Scientist: The target is a DUF211 domain-containing protein from Thermoprotei, possibly just one domain of it, and the binder is a 79-residue minibinder.

Target sequence: MESQDSSKIAIRKVILDALKPRDLDLRELSSRICSLDGVNEVEIEVREVDAKTETIKIIVKGEDICYDEVQEELSELGVAVRSLDGIVVFKRSES

Starting binder: MEEEEDLEIIKEYPLKFNGIYYKFVLFYDKNEEDYVLKAYPENGIGISFEVSEELAEEILENPEEVIKELLEEVLEIIS

In silico complex, binder last:
């Protein structure tokens, strides 16, 4: 086990470009992501609407976001992440 | 709105990592009274590291090694 407190990188924010199914409720999507451990706030903006999908920007903010859990939850909802457009990190033992 | 207000450039580090050319810039944020290391890759994602004064000093002393380690840690967690 490595020194956890002094060397671990934690994620404070991620910005995602994604495609969601047209029929996926934004309230359900945002609630599901916001319920993940380490997530404090979710913002979703619809950019474009097509016949079957919507292009969205997802901003996830928190204290210690688990990127794998965010991706897994999005995948389960049928959301396809096209790109990670930005990330903010810090070392956990700095506080 | 972009978050570059009141950022003072401390130093720039052009570095190549795994075939990708980056411009790393160490900033001091006067409002937050802390440091931020920003990575501007030629291709790929923008990364911001919120860094302590101690870590900023380590970057200044040994930039290539410290920055490489930070970048590797981020890439690991988003892979």
């Amino acid at each position: 086990m490595e020194s956890q407190d002094s060397s671990k990188i934690a994620i404070r924010k991620v910005i995602l470009d994604a495609l969601k199914p047209r029929d996926l409720d934004l309230r359900e999507l945002s609630s599901r992501i916001c319920s993940l451990d380490g997530v404090n706030e979710v913002e979703i903006e619809v950019r474009e609407v097509d016949a079957k999908t919507e292009t969205i920007k997802i901003i996830v903010k928190g204290e210690d976001i688990c990127y794998d859990e965010v991706q897994e939850e999005l995948s389960e909802l049928g959301v396809a992440v096209r790109s990670l457009d930005g990330i903010v990190v810090f070392k956990r033992s700095e506080s | 709105m972009e978050e570059e207000e009141d950022l003072e450039i401390i130093k720039e580090y052009p570095l190549k990592f795994n075939g990708i050319y980056y411009k790393f810039v160490l900033f001091y944020d006067k409002n937050e009274e802390d440091y931020v290391l920003k990575a501007y890759p030629e291709n790929g994602i923008g990364i911001s590291f919120e860094v302590s004064e101690e870590l900023a000093e380590e970057i200044l002393e040994n930039p290539e090694e410290v920055i490489k380690e930070l970048l590797e840690e981020v890439l690991e967690i988003i892979s």

Where does it sit?

Colleague: Along an exposed target strand. The binder's fourth strand pairs with target Ile87 and Val89 through backbone hydrogen bonds, while its second helix covers target Ile9, Ile11, Tyr67 and Leu84. Every structure and binding outcome here is a prediction from a modelled interface, not a measurement.

Scientist: Mutations are all in the binder, and each variant is compared with the baseline, the best design so far. What does E50Q do?

Colleague: The modelled interaction gets weaker. Glu50, on the pairing strand, forms a salt bridge with target Arg12. Neutral Gln loses it, and new contact with target Phe90 and a backbone bond to Lys91 apparently don't compensate.

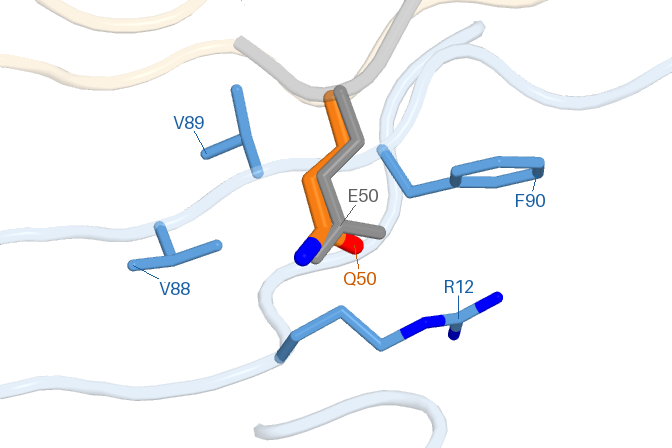
E50Q near target Arg12, Val88, Val89 and Phe90, with the old side chain gray, the new one orange and target residues blue. In every panel, a dashed line is a polar contact in that particular model; some don't hold up in repeat predictions, and the text doesn't count them.

Scientist: And E50K/S52T?

Colleague: That is predicted to be deleterious. Lys50 loses the salt bridge and brings positive charge near target Arg12, a plausible penalty. But loop residue 52 also moves from target Glu94 to Phe90 and the pose shifts, so the cause is uncertain.

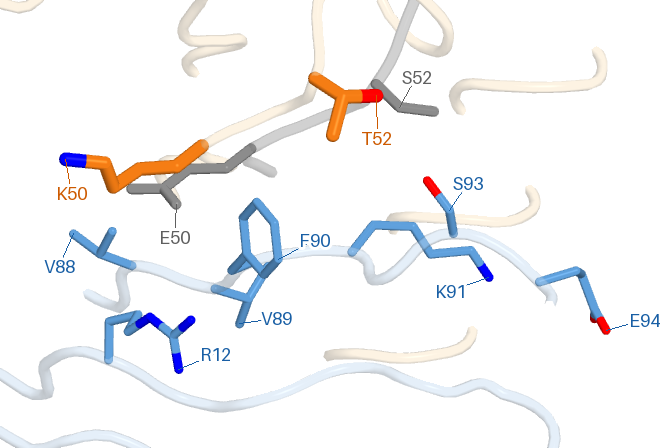
E50K/S52T with target Arg12, Val88 to Lys91, Ser93 and Glu94.

Scientist: What about F49H/E50V/S52P?

Colleague: It is expected to reduce affinity sharply, and no reliable bound arrangement emerges. His replaces the hydrophobic Phe49 against target Val89, Val removes the charge facing Arg12, and Pro constrains the loop. Any could contribute.

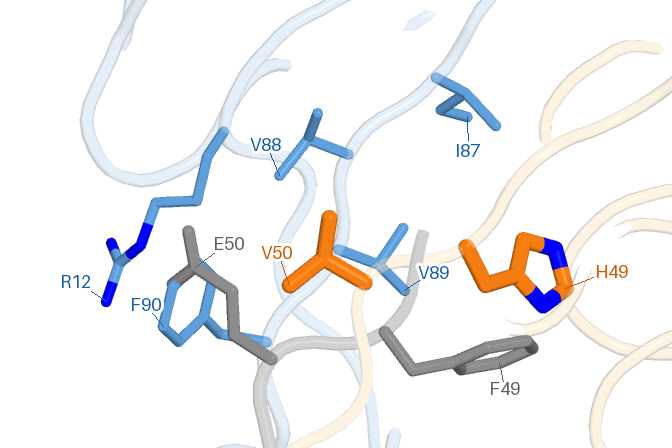
E50V and F49H beside target Arg12 and Ile87 to Phe90.

Scientist: L55E, in the first helix?

Colleague: It is predicted to be neutral. Glu lies against target Lys91 as Leu does, with no salt bridge despite their opposite charges. Leu55 stays.

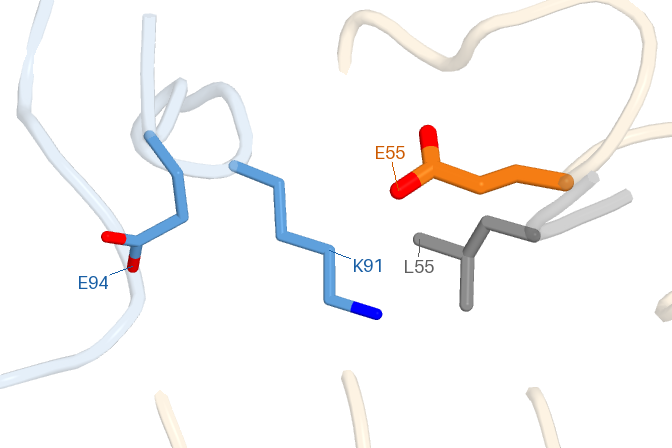
L55E with target Lys91 and Glu94.

Scientist: How does E2F/I45L/S52E fare?

Colleague: The modelled interaction gets stronger, making this the baseline. On the pairing strand, Ile45 contacts only target Leu84, whereas Leu reaches from Leu84 through Ile87. Glu52 meets target Phe90, and Phe2 has no lasting contact here. Binder Glu73 gains a salt bridge to target Lys91, and Glu50 trades its Arg12 bridge for a backbone bond to Lys91. Broader coverage may help, but no single mutation can take the credit.

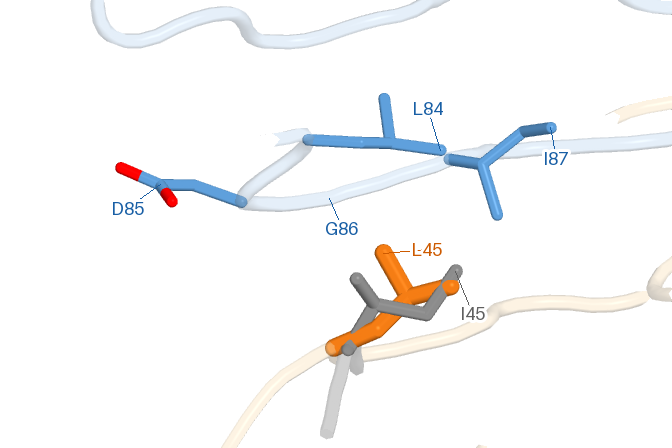
I45L alongside target Leu84, Asp85, Gly86 and Ile87.

Scientist: Next, E50D/E53V/L70A?

Colleague: That is predicted to be strongly deleterious, and the complex can't be placed with confidence. Asp shortens the side chain lying over target Val88 and Phe90, and it suits strands poorly. Position 53, in the first helix, has no regular target contact, while Leu70, in the second, rests against target Lys91.

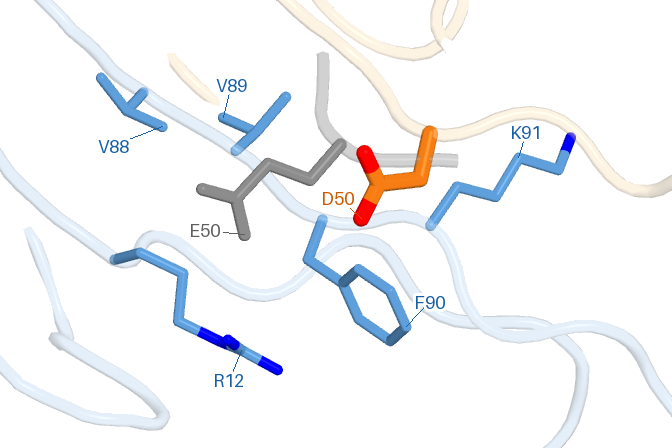
E50D with target Arg12 and Val88 to Lys91.

Scientist: And L70A alone?

Colleague: It is expected to enhance affinity and is carried forward. Ala still contacts target Lys91. Binder Glu50 regains its Arg12 bridge and Glu58 hydrogen-bonds to target Ser93, although Glu69 approaches the like-charged target Glu94. Perhaps a small residue lets the partners settle together. This also points to E50D, E53V or the combination as the previous variant's problem.

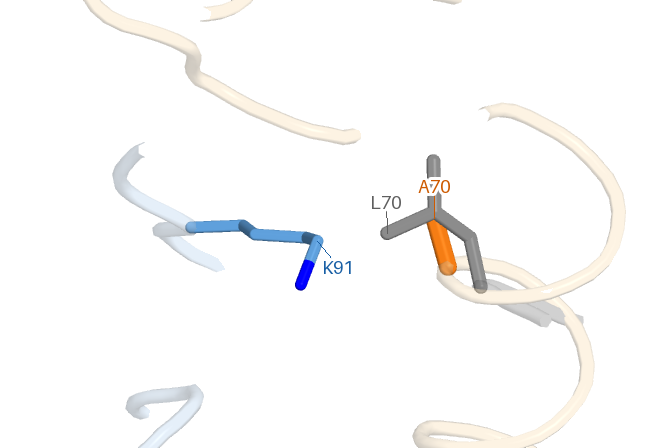
L70A next to target Lys91.

Scientist: What happens with L45F/E58L?

Colleague: The modelled interaction weakens. Phe45 loses contact with target Gly86, and Leu58, in the first helix, only grazes target Ser93 because its side chain cannot hydrogen-bond. Either loss could matter.

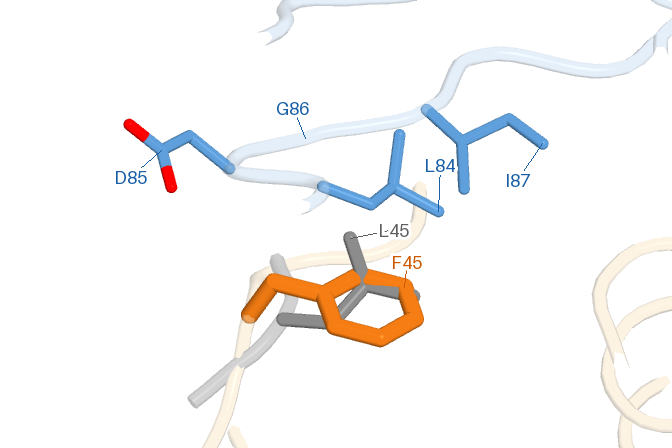
L45F beside target Leu84 to Ile87.

Scientist: G46I/E50L?

Colleague: This pair is predicted to be beneficial and becomes the baseline. Ile46 keeps the backbone bond to target Ile87, and its branched side chain suits a strand better than Gly does. Leu50 gives up the Arg12 bridge but covers target Val88, Val89 and Phe90, with its backbone bonds intact. So the bridge is dispensable here, perhaps because hydrophobic contact replaces it, though the mutations aren't separated.

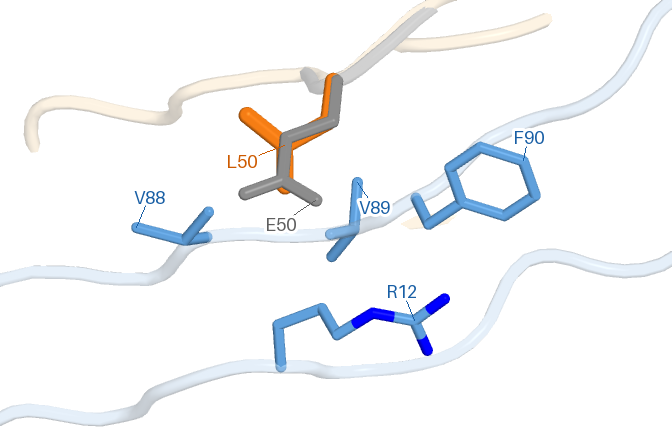
E50L with target Arg12, Val88, Val89 and Phe90.

Scientist: What about V51W, on the same strand?

Colleague: The modelled interaction gets much weaker. Val51 only brushes target Lys91, and Trp presses against it. New backbone bonds form at binder positions 46 and 52, but Leu50 loses contact with target Val89, and Glu58 loses hydrogen bonds to target Ser93 and Ser95. The bulky ring probably displaces its neighbours.

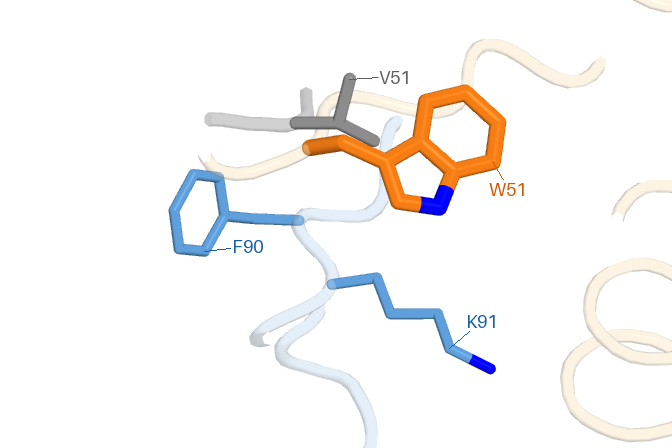
V51W near target Phe90 and Lys91.

Scientist: And S48E/V51W?

Colleague: Again, a large drop in affinity is expected. Like Ser, Glu48 bonds through its backbone to target Ile87 and Val89 and lies against Val88. The Leu50 contact with target Val89 goes again, along with Leu45's contact with Ile87 and Glu52's salt bridge to Arg92. Trp51 is the likely cause, and Glu48 doesn't rescue it.

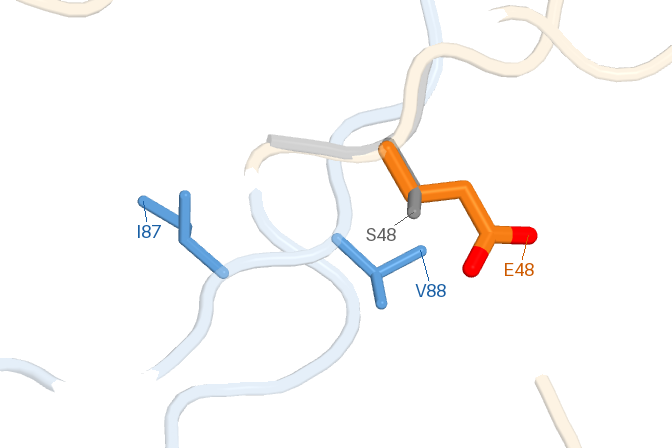
S48E with target Ile87 and Val88.

Scientist: What does L55E do on this baseline?

Colleague: Here it is predicted to be deleterious. Leu55 now touches both target Lys91 and Ser93, and Glu keeps only Lys91. Binder Leu50 also loses its backbone bond to Lys91, and Glu52 its bridge to Arg92. The mutation may cost more now that Leu55 has more contact to lose.

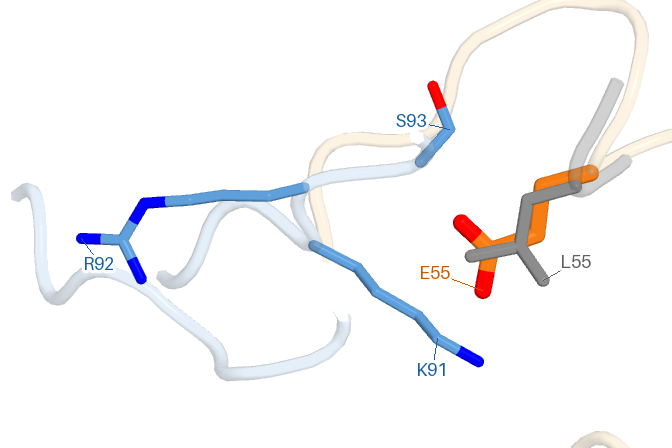
L55E beside target Lys91, Arg92 and Ser93.

Scientist: How about F49L/A70I?

Colleague: That is expected to reduce affinity greatly. Leu49 extends its contact from target Val89 to Phe90 and Lys91, but Ile70 hardly reaches Lys91. Binder Leu50 loses its Val89 contact and Lys91 backbone bond, and the Glu52 bridge to target Arg92 breaks. A penalty for bulk at 70 would fit the L70A result, though losing the Phe49 ring could matter too.

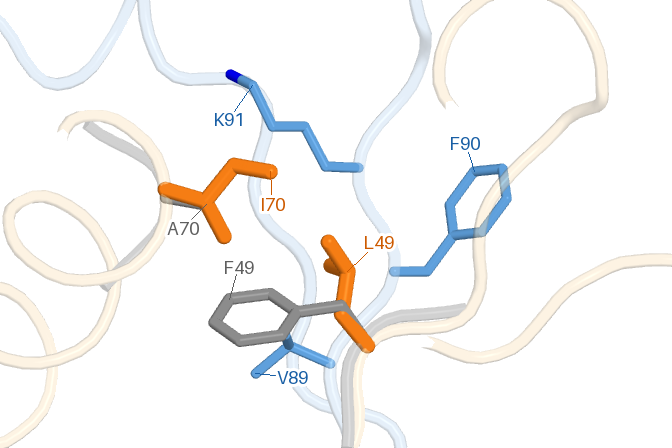
F49L/A70I with target Val89, Phe90 and Lys91.

Scientist: P41A?

Colleague: The modelled interaction strengthens, so this is the new baseline. Neither residue at this third-strand position makes lasting target contact. Binder Ile46 gains a backbone bond to target Asp85, while Leu45 loses contact with Asp85 and Ile87. That bond also appears in variants predicted to be weaker, so the contacts don't explain the gain. Removing Pro may relax the binder's sheet.

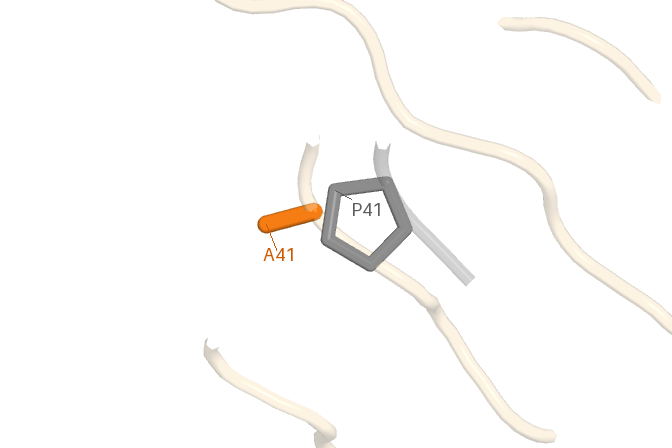
P41A, with no target residue close enough to be drawn.

Scientist: And E73D, in the second helix?

Colleague: Predicted affinity is essentially unchanged, so Glu stays. Asp keeps the contact with target Ile9 and the salt bridge to Lys91. It no longer sits near the like-charged target Glu94, but that brings no evident benefit.

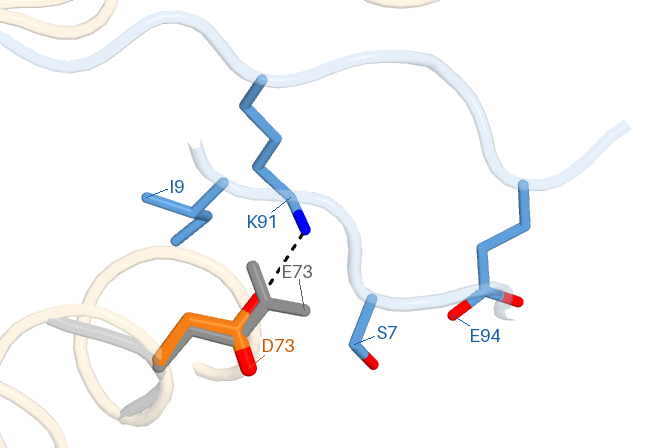
E73D among target Ser7, Ile9, Lys91 and Glu94.

Scientist: What about G44E/L50K/E58D?

Colleague: It is predicted to be severely deleterious, with no dependable docking position. Gly44 skims target Asp85, so Glu could bring like charges together. Lys50 puts a charge over the hydrophobic patch near target Arg12, and the shorter Asp58 may miss target Ser93. These are possibilities only, and the baseline stands.

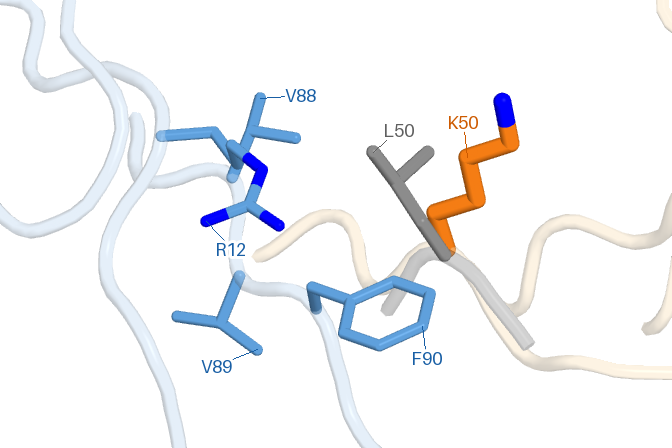
L50K, laid onto the baseline's pose, with target Arg12, Val88, Val89 and Phe90.

Scientist: Which design is best overall?

Colleague: The one carrying E2F/P41A/I45L/G46I/E50L/S52E/L70A. Its predicted binding is far stronger than the start's, and its interface is modelled with confidence. In it, binder Phe2 also rests against target Ile15 and Val88.

Final binder: MFEEEDLEIIKEYPLKFNGIYYKFVLFYDKNEEDYVLKAYAENGLIISFLVEEELAEEILENPEEVIKEALEEVLEIIS

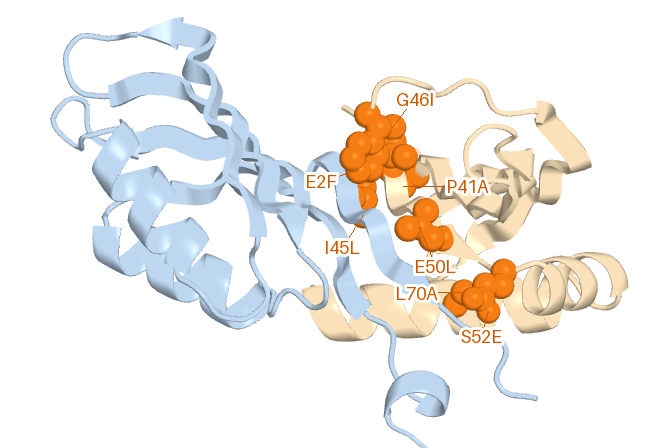
The whole final complex, with the target pale blue, the binder pale orange and side chains that differ from the start as orange spheres.

Scientist: So what does this target want from a binder?

Colleague: The predictions favor a strand whose positions 46, 48 and 50 pair with the target backbone from Asp85 to Lys91. Hydrophobic side chains surround that pairing: binder Leu45 and Ile78 at target Leu84, Ile47, Phe49 and Val74 over Ile87 and Val89, and Leu50 across Val88 to Phe90. Around target Lys91, they favor a small Ala70, a modest Val51, Leu55 and either acid at 73. Binder Glu52 and Glu58 supply polar partners for target Arg92 and Ser93, and Ala is preferred to Pro at 41.

They disfavor Trp at 51, Gln in place of Glu at 50, and Glu at 55 once Leu there reaches target Ser93. Lys, Asp or Val at 50, Phe at 45, replacements for Phe49 or Glu58, and Ile at 70 also merit caution, though each appears only alongside other mutations.